# Reading the interface between a minibinder and Endonuclease V

The target is Endonuclease V from Ignicoccus hospitalis: MTFDRRRASELQRKLSELVKEEDCFDPEAVEAVGGLDVSYKGDVGVSALSLIDYKTLRPLKHYYVVARVPIPYVPGFLAFREAPLHLTLIKKVKGYDLLLVDGHGRTHPRGLGIASHVGVTSGVPTVGVAKRRLVGEEERCGERECLVHEGKVVAYVIRRGKQKLYVSVGHCVSLETAYQIVKRLTVRRLPEPIAWADRISRSLARSLQLP

The starting design is a 79-residue minibinder: GTIYFLIIEPDGTAEIDVTQSDKKKLKKFQDRTEKFARKLFKEEFPGATLTRTKKGLRIKINSAKDAEDLLKQLIKFNA

The two are predicted to dock like this:
């Protein structure tokens, strides 16, 4: 399968224009938050969605999608590899007010990382939570650390020991709300929805027996 | 292609929804996969049930562990 970078970039730029950086839900009414992550065994991807109770931080329910992923990994175009799996889960699973997605949102060369990609195409509020910087430079924004890219604050940084989390808008959430929600959900190194999704996707992927 | 969706309920029950997105392959996929799955039900997963759906198969099973085990075998069979 041949990956067309030029067509992918054009689609990313068009979708980026549709991203909303405002709250499309009531932040004070949040009750459940989902987390999305993908793990691989060869060319088979395992996407997991974990629903977490926002007040108690306990898991409510877990879902998986398993499918072959024919698109190779291409830096800057990760979303085209992972989005089909995430979107399958998003289409089938309800009961969350927003999704935390392992990966970038607006903190992307064309402003459309995986969190923004799945958010805008599904209409679901999303937040990107990444462990590594992709674009932007770290600066101080008052009492917080932030990432600034092309003159705009595109992320806030949460530190837990040696772990850095770059919190960015995916879609239909303000950066401030994204930061506060992720901060509340981050007990140890990762926010609970992503911590669970990471764990269960890796566990299932590791256990697969492929011919 | 083939897509596997797994739900694990809080009470330990589980559901596997298997879909074939290629309409041309759907009937053959359903026939072969159902036959394989029902053989496994008899041999390894008593109590599992299967229903054909518009886009594939739906399997209900009373154990999350058994569901994961069955899922692994279905993926291998359809590889």
């Amino acid at each position: 399968m041949t990956f067309d970078r030029r067509r992918a970039s054009e689609l990313q730029r068009k979708l980026s224009e549709l991203v909303k950086e405002e709250d499309c839900f009531d932040p004070e009414a949040v009750e459940a938050v989902g987390g999305l992550d993908v793990s691989y065994k060869g060319d088979v991807g395992v996407s997991a969605l974990s629903l977490i109770d926002y007040k108690t931080l306990r898991p409510l329910k877990h879902y998986y999608v398993v499918a072959r992923v024919p698109i190779p990994y291409v830096p800057g175009f990760l979303a085209f590899r992972e989005a089909p799996l995430h979107l399958t889960l998003i289409k089938k699973v309800k009961g969350y007010d927003l999704l935390l997605v392992d990966g970038h949102g607006r903190t992307h060369p064309r402003g459309l990382g995986i969190a923004s990609h799945v958010g805008v195409t599904s209409g679901v509020p999303t937040v990107g939570v990444a462990k590594r910087r992709l674009v932007g430079e770290e600066e101080r924004c008052g009492e917080r650390e932030c990432l600034v890219h092309e003159g705009k604050v595109v992320a806030y940084v949460i530190r837990r020991g040696k772990q850095k989390l770059y919190v960015s808008v995916g879609h239909c959430v303000s950066l401030e709300t994204a930061y506060q929600i992720v901060k509340r959900l981050t007990v140890r190194r990762l926010p609970e929805p992503i911590a669970w999704a990471d764990r269960i996707s890796r566990s299932l992927a590791r256990s697969l027996q492929l011919p | 292609g083939t897509i596997y969706f797994l739900i694990i309920e809080p009470d330990g029950t589980a559901e596997i929804d298997v879909t074939q997105s290629d309409k041309k392959k759907l009937k053959k996929f359903q026939d072969r996969t159902e036959k394989f799955a029902r053989k496994l039900f008899k041999e390894e997963f008593p109590g599992a049930t299967l229903t054909r759906t518009k886009k594939g198969l739906r399997i209900k099973i009373n154990s999350a562990k058994d569901a994961e085990d069955l899922l692994k075998q279905l993926i291998k069979f359809n590889a």

The binder's first strand pairs with a target strand running from L60 to R68, with target L89, K92 and V93 nearby. The binder's second helix and tail lie by the target's C-terminal stretch, L204 to P211.

Nothing here comes from measurement: every structure and outcome is predicted. Each round makes one mutation in the running best, initially the starting design.

## The paired strands

Binder F5, on the first strand, rests against target Y63, V65, L89, K92 and V93. What would you expect from F5->S?

Expect weaker binding. Of those partners, serine keeps only K92. It is probably too small and polar for this largely hydrophobic patch, and new contacts elsewhere do not make up the loss.

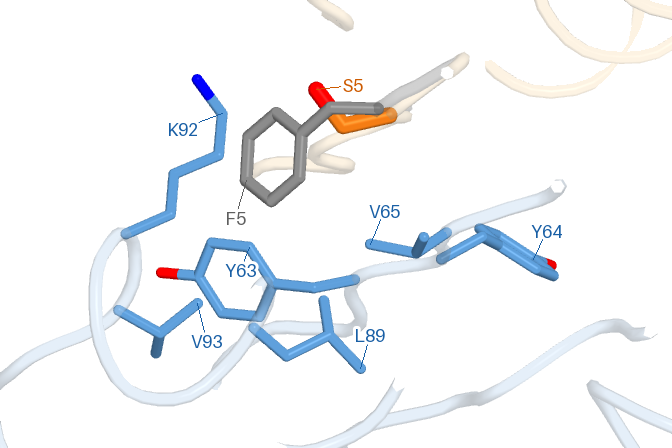
F5->S beside target Y63, Y64, V65, L89, K92 and V93, with the old side chain gray, the new one orange and target residues blue. These views use one predicted model apiece and draw its polar contacts as dashes; the text counts only contacts that most of the models share.

Binder I7, on the same face of the strand, touches target Y63. How does I7->E compare with the running best?

It far outperforms it in predicted binding and is carried forward. Glutamate keeps the Y63 contact and adds a salt bridge to target K61, although binder F5 loses touch with target V65. The new charge pair is the likely source of the gain.

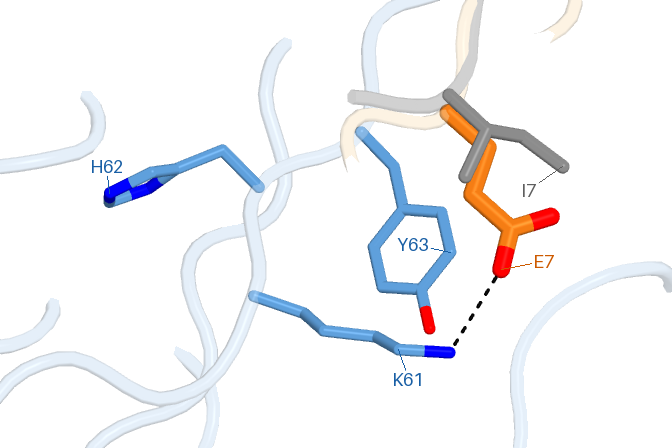
I7->E with target K61, H62 and Y63.

Binder I8 makes a backbone hydrogen bond to target H62 and leans on target Y64. How would you describe the impact of I8->Q?

Negative, by the prediction. Glutamine preserves both contacts, while binder A79 parts from target P211. A polar amide may suit the tyrosine ring less well than a branched hydrocarbon does.

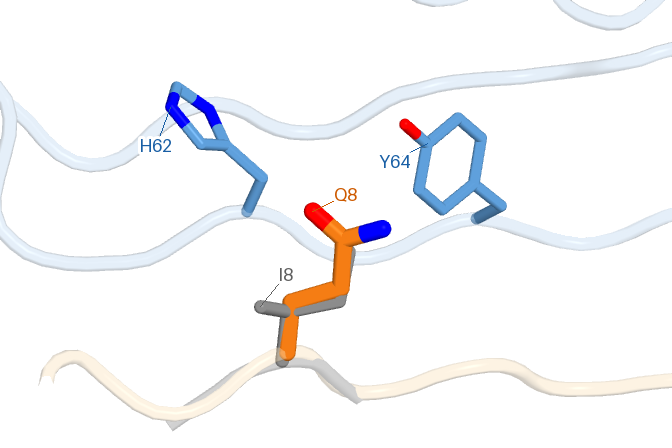
I8->Q with target H62 and Y64.

In the running best, binder F5 meets target Y63, L89, K92 and V93. Does F5->H alter recognition of the target?

Yes, predicted recognition is severely compromised. Histidine reaches target V65 and K92 but loses Y63, L89 and V93. Together with the serine result, this suggests that the patch needs hydrophobic bulk, which a smaller, polar ring does not supply.

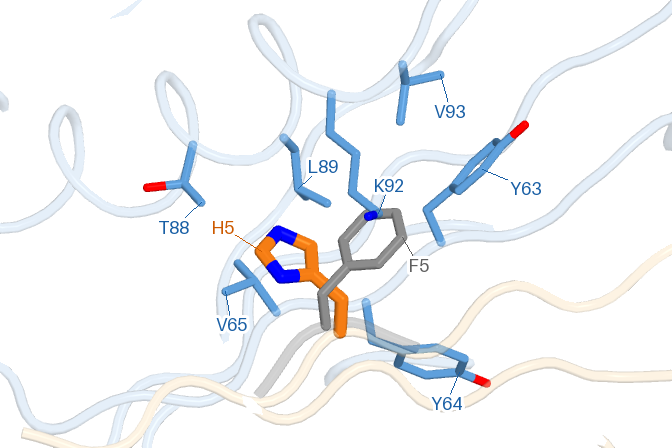
F5->H with target Y63, Y64, V65, T88, L89, K92 and V93.

## The C-terminal contacts and the neighboring strand

Binder A79, at the tip of the tail, touches target P211. What would you expect from A79->M?

Expect roughly unchanged binding, so alanine stays. Methionine trades P211 for target V44 and R68, and binder K76 gains a hydrogen bond to target Q209. A chain end may be too mobile for these contacts to add much.

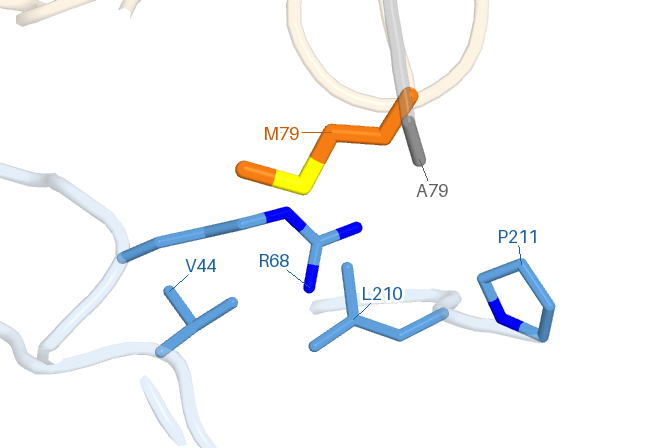
A79->M with target V44, R68, L210 and P211.

Binder K72, on the second helix, lies against target S207 and hydrogen-bonds to it. How does K72->R compare in affinity?

It closely matches the running best in the prediction and is not kept. Arginine leaves S207 for target L208. The charge is conserved, and one contact plausibly substitutes for the other.

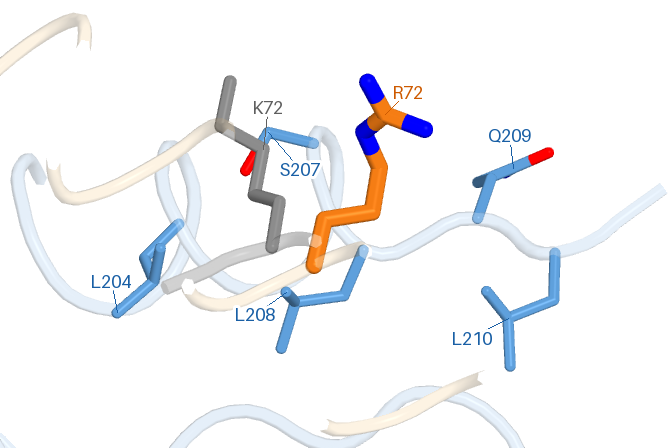
K72->R with target L204, S207, L208, Q209 and L210.

Back on the strand, binder I8 pairs with the backbone of target H62 and rests on target Y64. What is the impact of I8->E?

Binding is predicted to weaken, even though glutamate keeps both contacts and adds a hydrogen bond to Y64. As with glutamine, the cost of drawing a polar group out of water probably outweighs what it earns here.

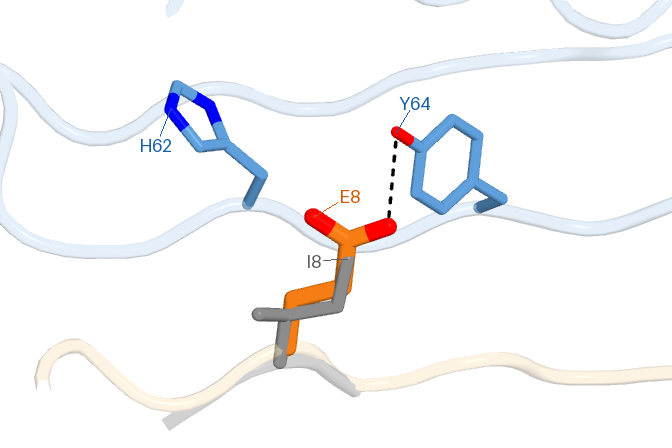
I8->E with target H62 and Y64.

Binder K76, on the second helix, only grazes target Q209. Does K76->E affect recognition?

No, modelled recognition is about the same, and lysine stays. Glutamate settles against Q209 and hydrogen-bonds to its backbone, while binder K72 and I75 reach target L208. A bond to a loop near the target's end may be worth little more than a bond to water.

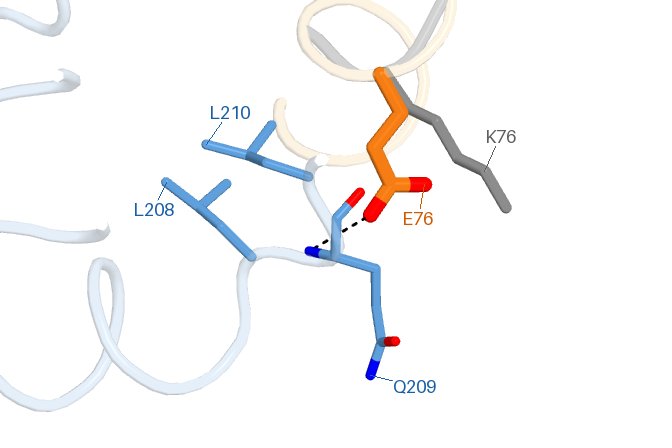
K76->E with target L208, Q209 and L210.

## Both faces of the first strand

Binder E7 forms a salt bridge with target K61 and touches target Y63. What would you expect from E7->K?

Expect weaker binding. Lysine still touches Y63, but the salt bridge is gone and a positive charge now sits near K61. Isoleucine, glutamate and lysine all reach Y63, so charge most likely explains glutamate's advantage.

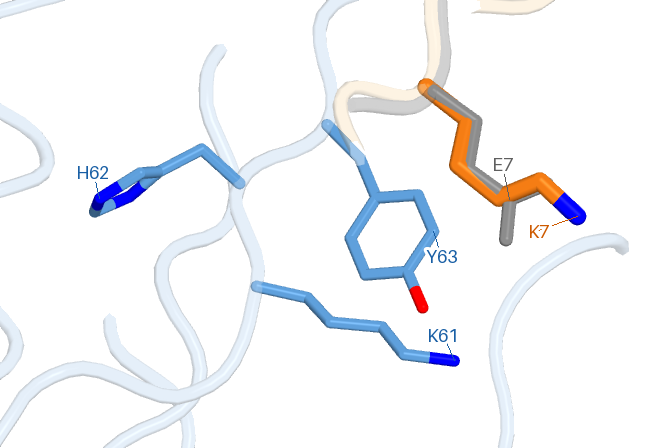
E7->K with target K61, H62 and Y63.

Binder L6 lies against target Y64 and shares a backbone hydrogen bond with it. How does L6->M compare with the running best?

The two are close in computed affinity, and the running best is unchanged. Methionine keeps both interactions, while binder F5 picks up target V65 and binder I75 picks up target L208. In this setting, either hydrophobic side chain seems to serve.

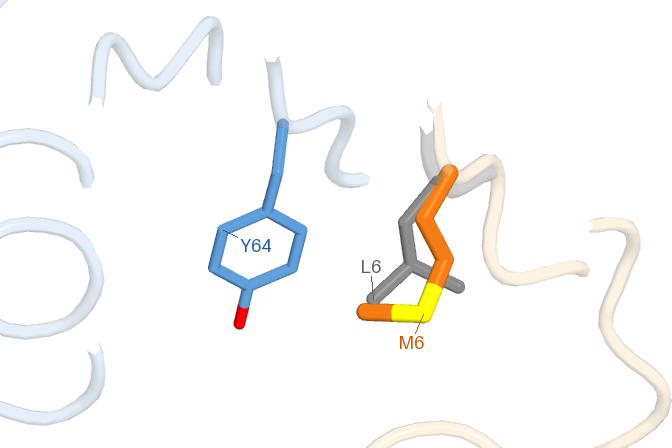
L6->M with target Y64.

Binder Y4 holds target V66 through both a backbone hydrogen bond and packing. How would you describe the impact of Y4->I?

Negative, according to the prediction. Isoleucine retains the backbone bond but loses the packing. Binder L71 now touches V66, while binder K72 and A79 lose their packing with target S207 and P211. The shorter side chain probably cannot cover V66 as the ring does.

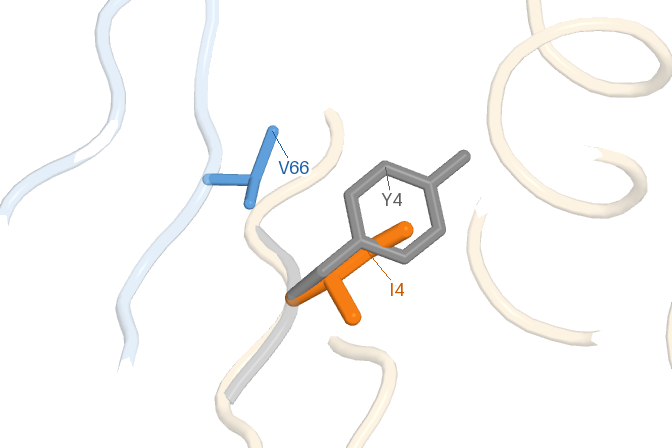
Y4->I with target V66.

With binder Y4 still bonded to and resting on target V66, does Y4->L change recognition?

Yes, predicted recognition suffers. Again only the backbone bond survives at this position, and again binder L71 meets V66 without rescuing the result. The agreement between two aliphatic replacements suggests that tyrosine's reach or flat shape matters beyond hydrophobicity alone.

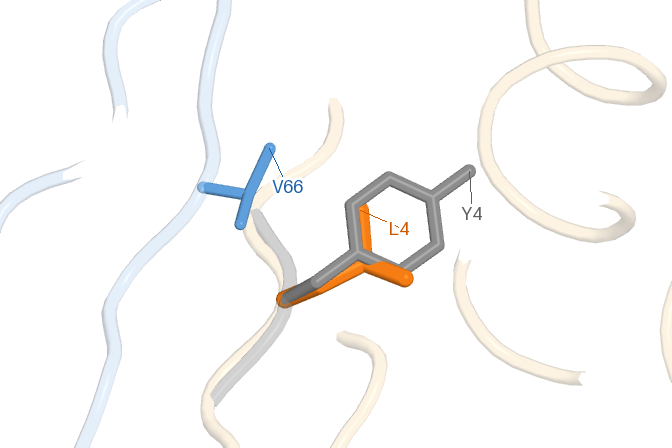
Y4->L with target V66.

## Around target Y64

Binder E68, on the second helix, hydrogen-bonds to target Y64. What would you expect from E68->R?

Expect stronger binding, and the mutation joins I7->E in the running best. Arginine gives up the hydrogen bond and only brushes Y64, so the contacts do not explain the gain.

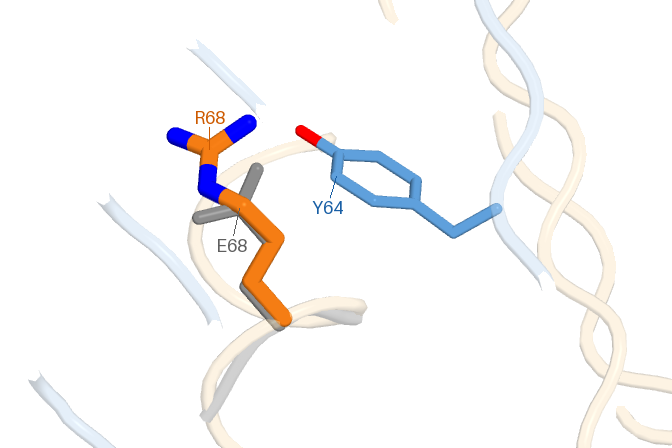
Binder E68->R with target Y64.

Binder L6 still has its backbone bond and side-chain contact with target Y64. Now that the binder carries R68, how does L6->M compare?

It slightly outperforms the running best in predicted affinity and is kept. Methionine makes the same contacts as leucine. Elsewhere, binder I8 gains packing against Y64, and binder D17 loses its salt bridge to target K92. The same mutation is neutral alongside binder E68, so its effect may depend on the surroundings of Y64, though the difference is small.

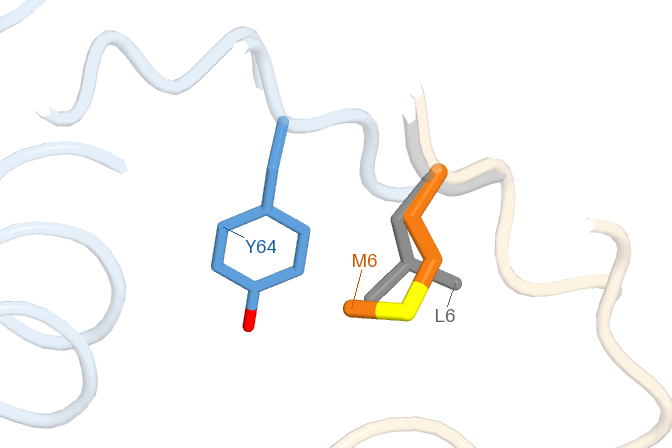
L6->M with target Y64.

## The loop after the first strand

Binder P10 makes only glancing contact with target L60 and K61. How would you describe the impact of P10->W?

Strongly negative in the prediction, so proline stays. Tryptophan lies against target P59, H62 and W196 and makes a backbone hydrogen bond to target L60. These added contacts do not account for the loss. Proline may hold the loop in a useful shape, or the bulky ring may fit only with strain.

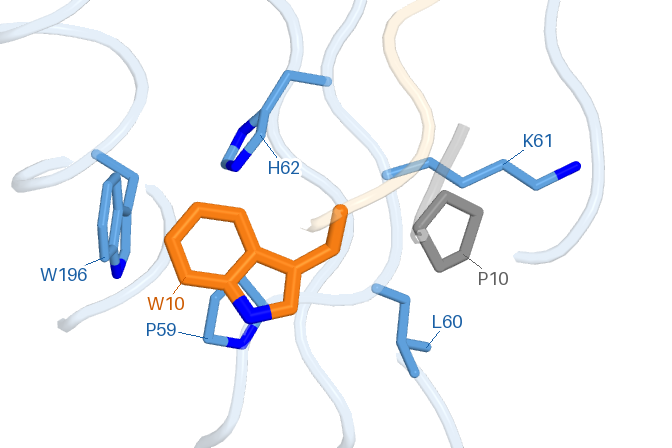
P10->W with target P59, L60, K61, H62 and W196.

## The whole interface

The overall best carries L6->M/I7->E/E68->R: GTIYFMEIEPDGTAEIDVTQSDKKKLKKFQDRTEKFARKLFKEEFPGATLTRTKKGLRIKINSAKDARDLLKQLIKFNA

It is predicted to bind far better than the starting design, and its interface is modelled with confidence.

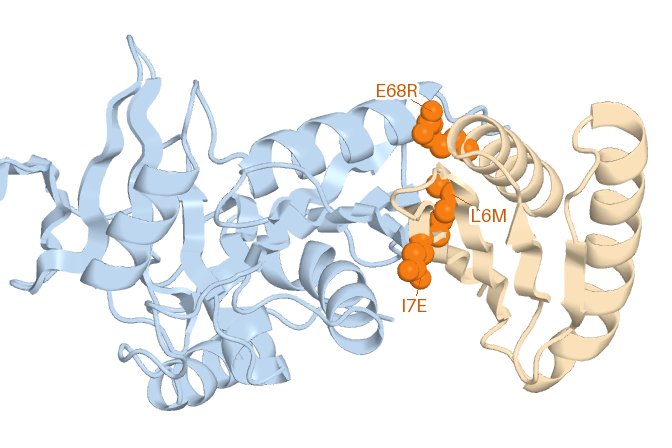
The final complex, with the target pale blue, the binder pale orange and the side chains of L6->M/I7->E/E68->R as orange spheres.

The predictions favor a binder strand whose positions 4, 6 and 8 pair with the backbone of target V66, Y64 and H62. On that face, they prefer tyrosine at 4, methionine or leucine at 6, and hydrophobic isoleucine at 8. On the other face, they favor phenylalanine at 5 for the patch around target Y63, L89 and V93, and glutamate at 7, which joins binder E9 in pairing with target K61.

Beyond the strand, the predictions prefer arginine to glutamate at binder position 68, for reasons that remain unclear. Binder K72, I75 and A79 meet the target's C-terminal stretch, where the mutations tried at 72, 76 and 79 make little difference.

The predictions argue against polar replacements at binder positions 5 and 8, a positive charge at 7, isoleucine or leucine at 4, and tryptophan in place of P10, even when such a mutation adds contacts.